Mutating an antibody against bacterial ribosomal protein bS16

A tyrosine on one strand of bS16, a protein of the small ribosomal subunit, lay amid a binding site that mixed hydrophobic and charged side chains. The binder was an antibody Fv, numbered here sequentially along each chain. All structures and binding changes came from computer prediction, and none was measured in the lab.

Target sequence: MLRIRLSRHGRKKDPHYRVVVAEKHKAREGRFVEIVGYYNPALKPVRLKLDLDRIEHWVKQGAQPSNTVRVLINKVRQST

Starting antibody: VH: EVQLVESGGGLVKPGGSLKLSCAASGFLFRYYDMSWVRQSPEKRLEWVAEVDYKTGKTYYPDTLTGRFTISRDNAKNTLYLEMTSLRSEDTAMYYCASDKMGVEYWGQGTLVTVSA VL: DIVMTQSPSSLAVSVGEKVTMSCRSSQSVTEKIFGIIYLAWFQQKPGQSPKMLIYWADALESGVPDRFTGSGSGTDFTLTISSVQAEDLAVYYCKQDKSGNTFGGGTKLEIK

Backbone model:
């Protein structure tokens, strides 16, 4: 089962995340199918970019967004 | 593993033509923006063409005279650069590059030498 | 076109020293709605193709040692290597891709 989730990509005290599509059971390997976004919550305003068309494609294919990713998707949609 | 392998470089006379290829593997090629970047003998890097994955639109720097044409074949996972009316200043290493969400991967390059 | 200016053009340091190099853009490279900074740093070791180190000004690419730090905003950007290693011998390039793609002229790092 594919998920759309945050993948930590920064230093411990500098949280940079990629938003990735990945297999549920491959979390320890860091392997992902596609990068679909970037998120840095430590900034004001937060740095956030999503490829909504690709995210929508993966959701239609049964990928499950995490709760955090759902919030980010809504935030991007409200700004456009 | 991401791989980009350029080919088609070589020695060509001024006024000649070449078509470069870039074979891609290890990623969803269809959903990446693709570009060509060249590096002169003086080591200066210059972007020469880009193709948007969504629209298929092509972009070139204002400094080029329209002698280069970028194209992609998503069925073959291959990027092309068609170069015509070549000049000595086009002598460079030509790199294929991919871009997704700011992250770039580059190939090893193919050498183009334009001399009489 | 956005002109990218790097300084210094070259420098030489000993292993273990801190290195700072500069990149300046002629215009802002920030997308203002979500604060994305379209500034990247590349490393080119002798005989190799350029490799991305940092994207969006301060995000480390996978596999890049944490001694590399990107910083800056607006038009002024810095790459810092906190403790230089022998394998860091390279030319370092900045690039913007907010409007077209333009590279700086590079900073050559030599190890004494």
């Amino acid at each position: 089962m594919l998920r759309i989730r945050l993948s930590r990509h920064g230093r411990k005290k500098d949280p940079h995340y990629r938003v990735v599509v990945a297999e549920k059971h491959k979390a320890r390997e860091g392997r992902f199918v596609e990068i679909v976004g970037y998120y840095n919550p430590a900034l004001k305003p937060v740095r956030l970019k999503l490829d909504l068309d690709r995210i929508e494609h993966w959701v239609k294919q049964g990928a499950q967004p995490s709760n955090t990713v759902r919030v980010l998707i809504n935030k991007v949609r409200q700004s456009t | 593993e991401v791989q980009l392998v350029e080919s088609g470089g070589g020695l060509v006379k001024p006024g000649g033509s070449l078509k470069l290829s870039c074979a891609a593997s290890g990623f969803l090629f269809r959903y990446y923006d693709m570009s060509w970047v060249r590096q002169s003998p003086e080591k200066r890097l210059e972007w020469v063409a880009e193709v948007d994955y969504k629209t298929g639109k092509t972009y070139y720097p204002d400094t080029l005279t329209g002698r280069f044409t970028i194209s992609r074949d998503n069925a073959k996972n291959t990027l092309y650069l068609e170069m015509t009316s070549l000049r000595s200043e086009d002598t460079a290493m030509y790199y294929c590059a991919s871009d997704k969400m700011g992250v770039e991967y580059w190939g090893q390059g193919t050498l183009v030498t334009v001399s009489a | 076109d956005i002109v990218m200016t790097q300084s210094p053009s070259s420098l030489a340091v000993s292993v273990g020293e801190k290195v700072t190099m500069s990149c300046r853009s002629s215009q802002s490279v920030t997308e203002k709605i979500f604060g994305i900074i379209y500034l990247a740093w590349f490393q080119q070791k002798p005989g190799q193709s350029p490799k991305m180190l940092i994207y969006w000004a301060d995000a480390l690419e996978s596999g890049v040692p944490d001694r590399f730090t990107g910083s800056g905003s607006g038009t002024d950007f810095t790459l810092t290597i906190s403790s230089v290693q022998a394998e860091d011998l390279a030319v370092y390039y900045c690039k913007q891709d907010k409007s077209g793609n333009t590279f700086g002229g590079g900073t050559k790092l030599e190890i004494k």

1. The first mutant combined heavy Met101→His, light Phe34→Met and light Ala59→Asn, and the predicted effect was negative. The original residues had touched, respectively, the target's Ile35–Gly37 strand, its Leu48 and Val76, and its Tyr38. The mutant could not be placed confidently, so no single mutation could be blamed.

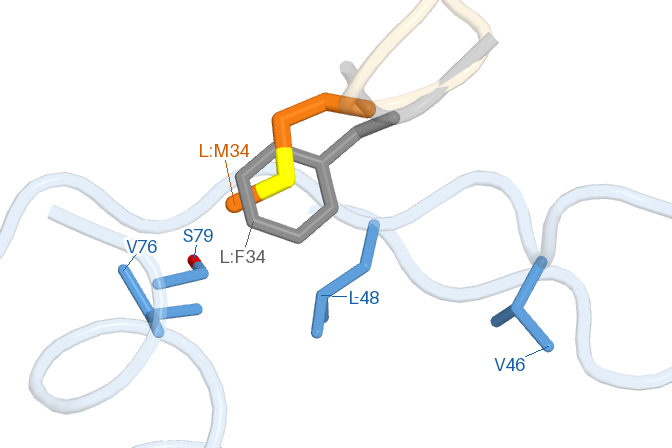
Light Phe34→Met near target Leu48, Val76 and Ser79, with the old side chain gray, the new one orange and target residues blue. In every panel, a dashed line is a polar contact in that particular model; the text goes by what most predictions agree on, which may be fewer bonds.

2. Light Ile36→Met gave a large predicted gain and was kept. Isoleucine in this CDR-L1 position had rested only against target Lys49, whereas methionine also reached Tyr38, Arg47 and Leu48. Its longer, flexible side chain probably fitted better between the ring and the aliphatic parts of its neighbors. Elsewhere, light Ala59 gained contact with target His16 and some backbone hydrogen bonds shifted.

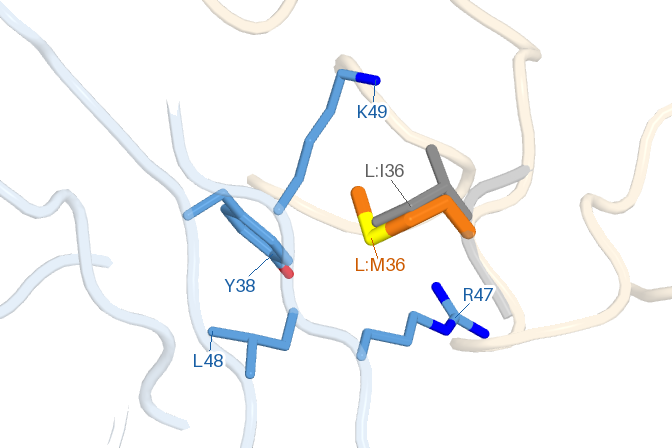
Light Ile36→Met among target Tyr38, Arg47, Leu48 and Lys49.

3. With heavy Leu28→Phe, Tyr53→Arg and Lys100→Asn, predicted affinity rose, and all three were carried forward. Heavy position 28 moved its contact from target Glu34 to Phe32 and Val33. Heavy Arg53 replaced a hydrogen bond to target Asp51 with salt bridges to Glu34 and Asp51. Heavy Lys100 had made those bridges while lying close to the similarly charged target Arg54; asparagine instead hydrogen-bonded to the backbone of target Ile35. Heavy Tyr31 also packed more widely. Any of these changes may have contributed.

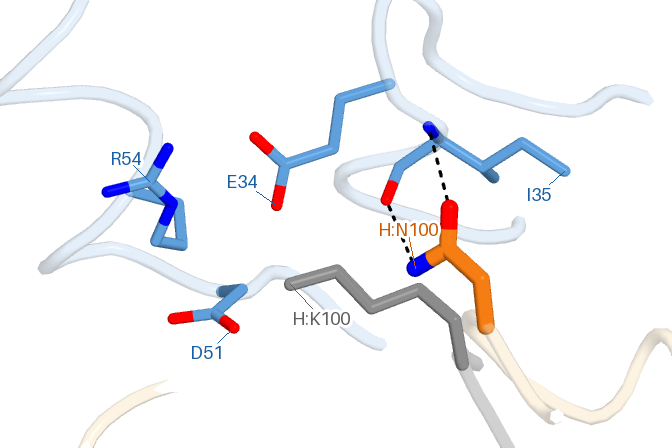
Heavy Lys100→Asn beside target Glu34, Ile35, Asp51 and Arg54.

4. Heavy Phe28→Tyr with heavy Tyr31→Phe left predicted affinity about level, and the best design so far stayed in place. Position 28 still lay against target Phe32 and Val33, and position 31 against Val33, Glu34, Arg54 and Trp58. The rings seemed to matter more than their hydroxyls.

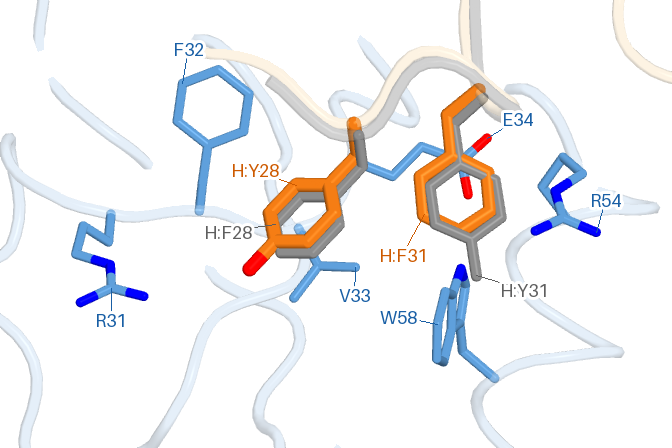
Heavy Phe28→Tyr and Tyr31→Phe near target Phe32, Val33, Glu34, Arg54 and Trp58.

5. The mutant with light Val29→Ile and Leu60→Pro was a better predicted binder and became the best design so far. Neither residue at 29 touched the target consistently, and proline lay against target Arg11 as leucine had. The bonding around Arg11 changed, however: light Pro65 gained a backbone hydrogen bond, light Asp66 traded one for a salt bridge, and light Thr69 lost its hydrogen bond. Proline's rigid ring may have settled this stretch, although its effect was not isolated.

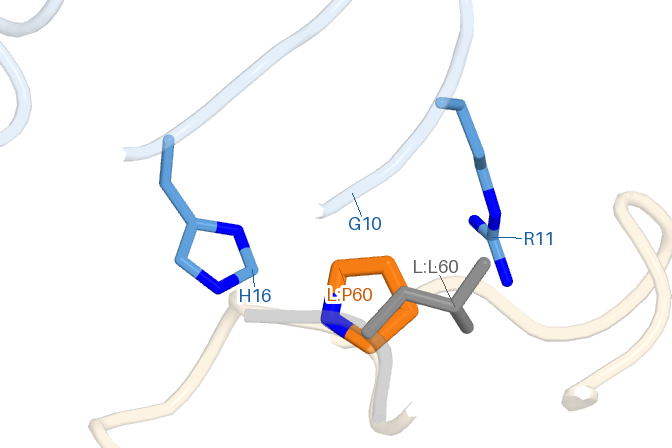
Light Leu60→Pro beside target Gly10, Arg11 and His16.

6. Light Ala59→Tyr caused a large predicted loss. Tyrosine kept alanine's contacts with target His16 and Tyr38 and added His9. Yet light Tyr55 lost its hydrogen bond to His16, while heavy Val103 and light Phe34 lost contact with target Arg18 and Lys75, respectively. The bulky ring probably nudged the partners out of their close fit.

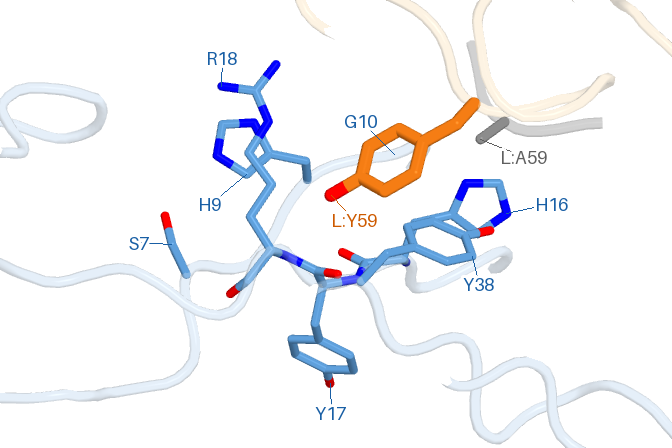
Light Ala59→Tyr near target His9, His16, Arg18 and Tyr38.

7. Heavy Tyr32→Asp with light Pro60→Leu was expected to be a much weaker binder. The tyrosine had only grazed target Phe32, and the proline had met Arg11. No reliable pose emerged. Since leucine had been tolerated at 60 earlier, the aspartate was the likelier culprit, but the contacts did not show why.

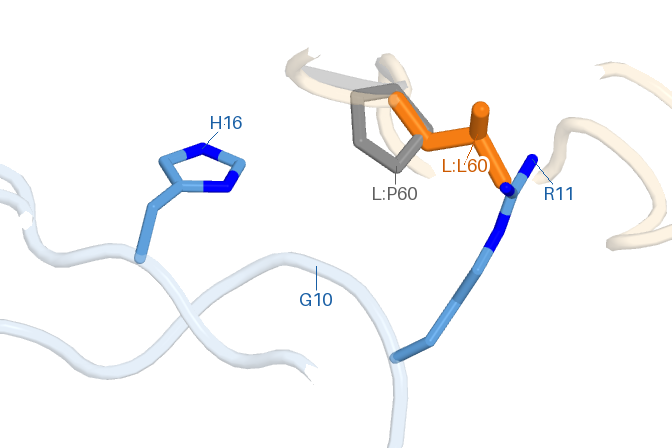
Light Pro60→Leu, overlaid on the earlier design's pose, near target Gly10, Arg11 and His16.

8. Predicted affinity fell sharply with light Phe34→Met, Gly35→Asp and Tyr55→Phe. Light Phe34 had packed against target Leu48, Lys75, Val76 and Ser79, and the backbone of light Gly35 had bonded to target Arg47. Light Tyr55 had hydrogen-bonded to target His16 and Arg18, which phenylalanine's side chain cannot do. The mutant's placement was uncertain, and each mutation remained a suspect.

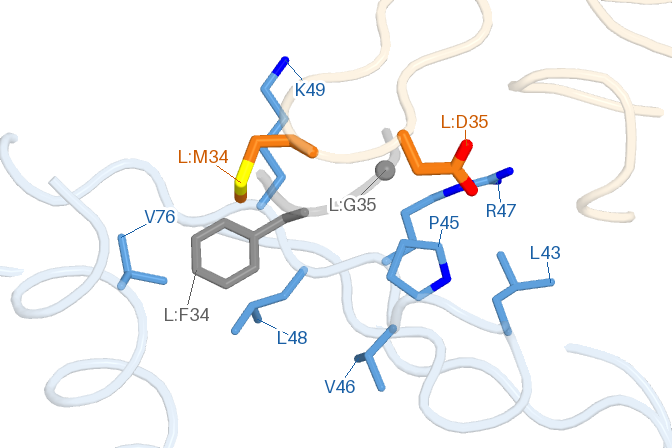
Light Phe34→Met and Gly35→Asp near target Arg47, Leu48, Lys49 and Val76.

9. For heavy Val103→Leu, the predicted effect was strongly negative. Valine had sat against target Arg18 and Ile35, and the mutant yielded no trustworthy pose. Leucine is also hydrophobic but is longer and branches farther out, suggesting that size or shape mattered here.

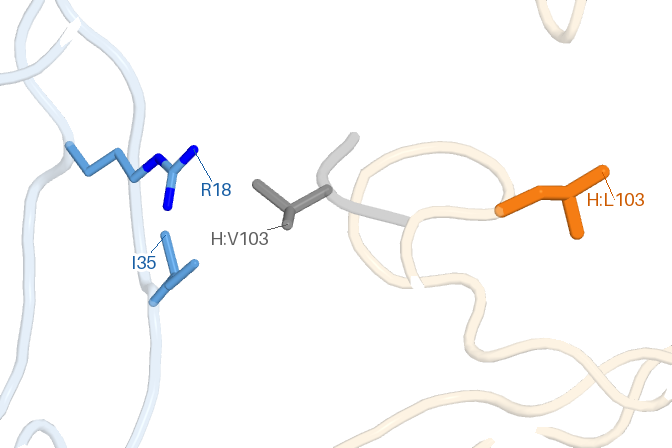
Heavy Val103→Leu, overlaid on the earlier design's pose, beside target Arg18 and Ile35.

10. Heavy Met101→Tyr made a far poorer predicted binder. Methionine had lain along target Ile35, Val36, Gly37 and Lys49. Tyrosine kept these contacts and added hydrogen bonds to the backbone of target Leu50 and Asp51, but light Trp56 lost its packing on Lys49. The rigid ring may have crowded a space that suited a flexible chain, though the contacts hardly explained so large a drop.

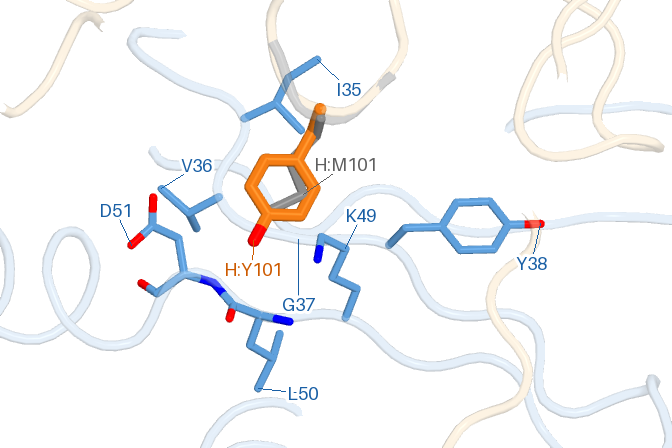
Heavy Met101→Tyr near target Ile35, Val36, Gly37, Lys49, Leu50 and Asp51.

11. Light Ala59→Gln and Pro60→Thr together brought a large predicted loss. Glutamine still touched target His16 and Tyr38 and added hydrogen bonds to Tyr38 and Asn40, while threonine still met Arg11. These contacts did not account for the result. Extra bulk at 59 or the removal of proline's rigidity may have been responsible.

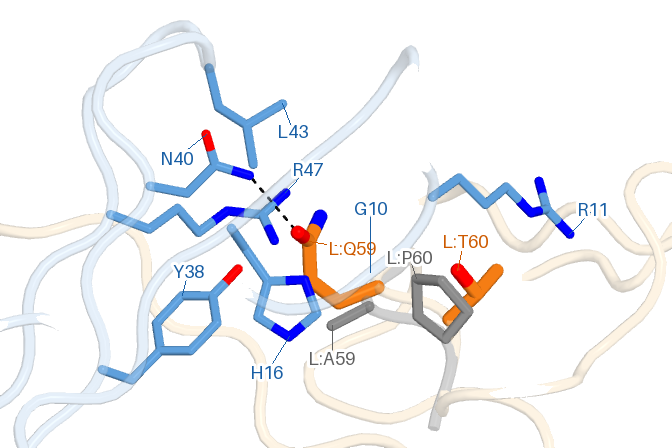
Light Ala59→Gln and Pro60→Thr near target Arg11, His16, Tyr38 and Asn40.

12. With heavy Asn100→Asp, predicted affinity fell steeply. Asparagine had hydrogen-bonded to the backbone of target Ile35. Aspartate has nearly the same shape, but it lacks the amide donor and would bring a negative charge near target Glu34. Either difference could have mattered, and the model found no convincing pose to distinguish them.

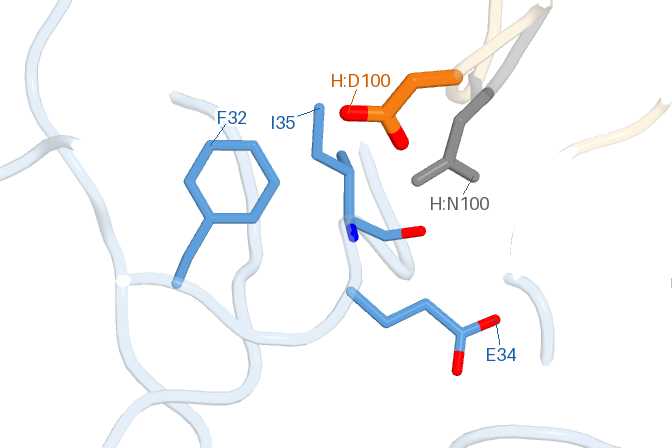
Heavy Asn100→Asp, overlaid on the earlier design's pose, near target Phe32, Glu34 and Ile35.

13. The heavy Tyr31→Lys mutant was expected to bind far more weakly. Tyrosine had covered target Val33, Glu34, Arg54 and Trp58, whereas the mutant had no dependable placement. Lysine probably lacked the flat surface that tyrosine and phenylalanine both offered, and its charge may have opposed target Arg54.

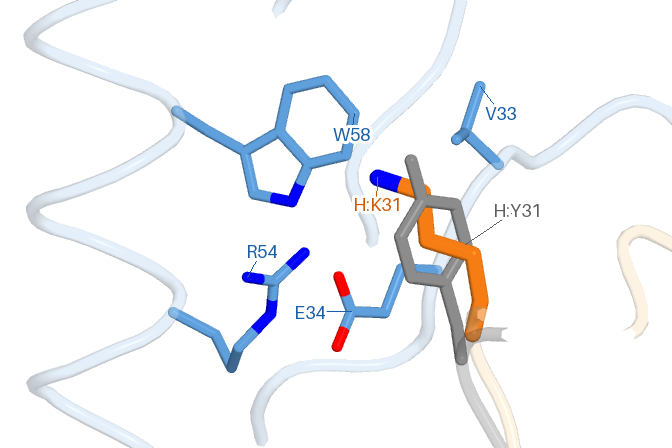
Heavy Tyr31→Lys, overlaid on the earlier design's pose, beside target Val33, Glu34, Arg54 and Trp58.

14. Combining heavy Val103→Ile with light Ile37→Leu and Tyr38→Gly had a strongly negative predicted effect. The valine had touched target Arg18 and Ile35, the isoleucine had touched target Arg47, and light Tyr38 had hydrogen-bonded to target Lys49. The new pose was unreliable. Enlarging position 103 again may have hurt, but so may removing an entire ring from CDR-L1.

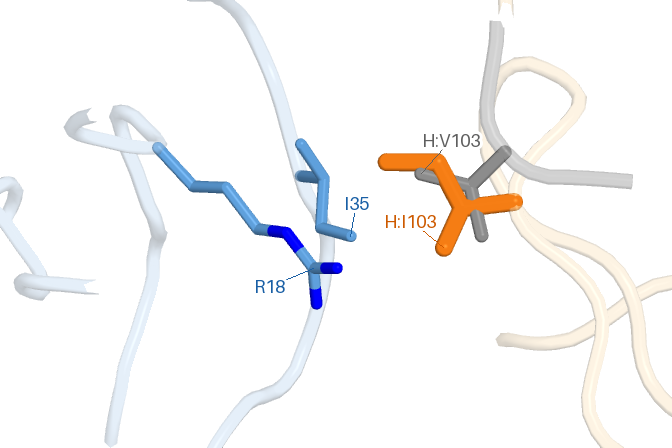
Heavy Val103→Ile beside target Arg18 and Ile35.

15. Heavy Tyr31→His with light Tyr55→Asp was a much poorer predicted binder. Histidine offered a smaller, more polar ring to the patch around target Val33 and Trp58. Aspartate removed the ring that had packed on target His16 and Tyr38. With the complex poorly defined, the two effects could not be separated.

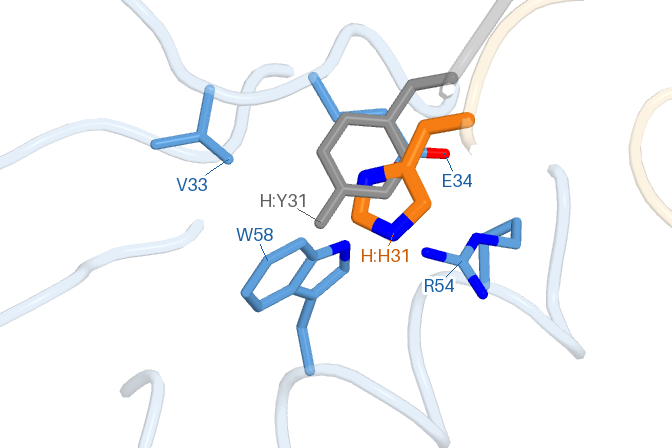
Heavy Tyr31→His near target Val33, Glu34, Arg54 and Trp58.

16. Heavy Tyr32→Val, light Phe34→Glu and light Ala59→Val produced a large predicted loss. Glutamate put a charge where phenylalanine had met target Leu48 and Val76, valine at 59 added bulk beside target His16 and Tyr38, and heavy position 32 lost a ring that had scarcely reached the target. No credible pose was found, leaving the cause open.

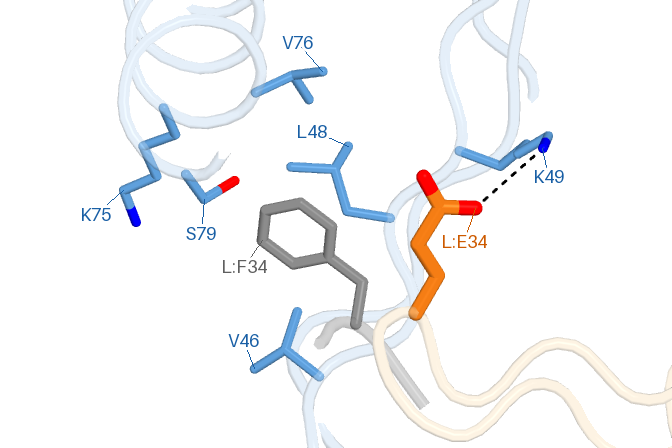
Light Phe34→Glu near target Leu48, Lys75, Val76 and Ser79.

The best design overall was mutant 5, which was expected to be a far stronger binder than the start and had a confidently predicted interface. It carried heavy Leu28→Phe, Tyr53→Arg and Lys100→Asn, with light Val29→Ile, Ile36→Met and Leu60→Pro.

Final antibody: VH: EVQLVESGGGLVKPGGSLKLSCAASGFFFRYYDMSWVRQSPEKRLEWVAEVDRKTGKTYYPDTLTGRFTISRDNAKNTLYLEMTSLRSEDTAMYYCASDNMGVEYWGQGTLVTVSA VL: DIVMTQSPSSLAVSVGEKVTMSCRSSQSITEKIFGMIYLAWFQQKPGQSPKMLIYWADAPESGVPDRFTGSGSGTDFTLTISSVQAEDLAVYYCKQDKSGNTFGGGTKLEIK

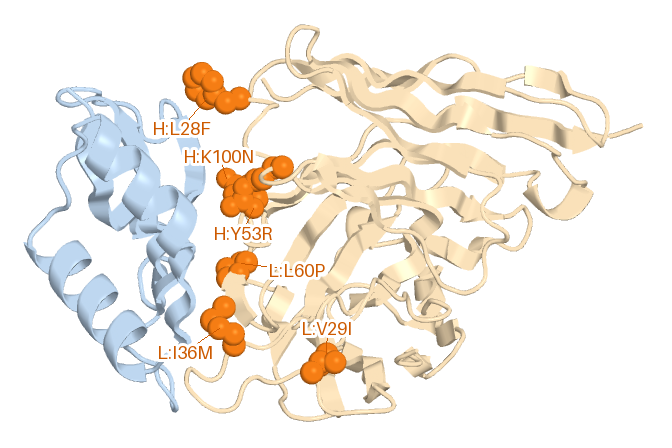
The whole final complex, with the target pale blue, the binder pale orange and side chains that differ from the start as orange spheres.

Against this target, the predictions favored flexible methionines at light 36 and heavy 101, lying along the strands that carry target Tyr38 and Lys49. They favored aromatic rings at heavy 28 and 31 near target Val33, a neutral amide at heavy 100 for the Ile35 backbone, and small side chains at heavy 103 and light 59.

On less direct evidence, from combined mutations, they favored arginine at heavy 53 for target Glu34 and Asp51, proline at light 60 beside target Arg11, phenylalanine at light 34 against target Leu48 and Val76, and tyrosine at light 55 for target His16 and Arg18.

They argued against added bulk at light 59 and heavy 101 or 103, an acid at heavy 100, and lysine at heavy 31. Extra hydrogen bonds alone did not make a better predicted binder.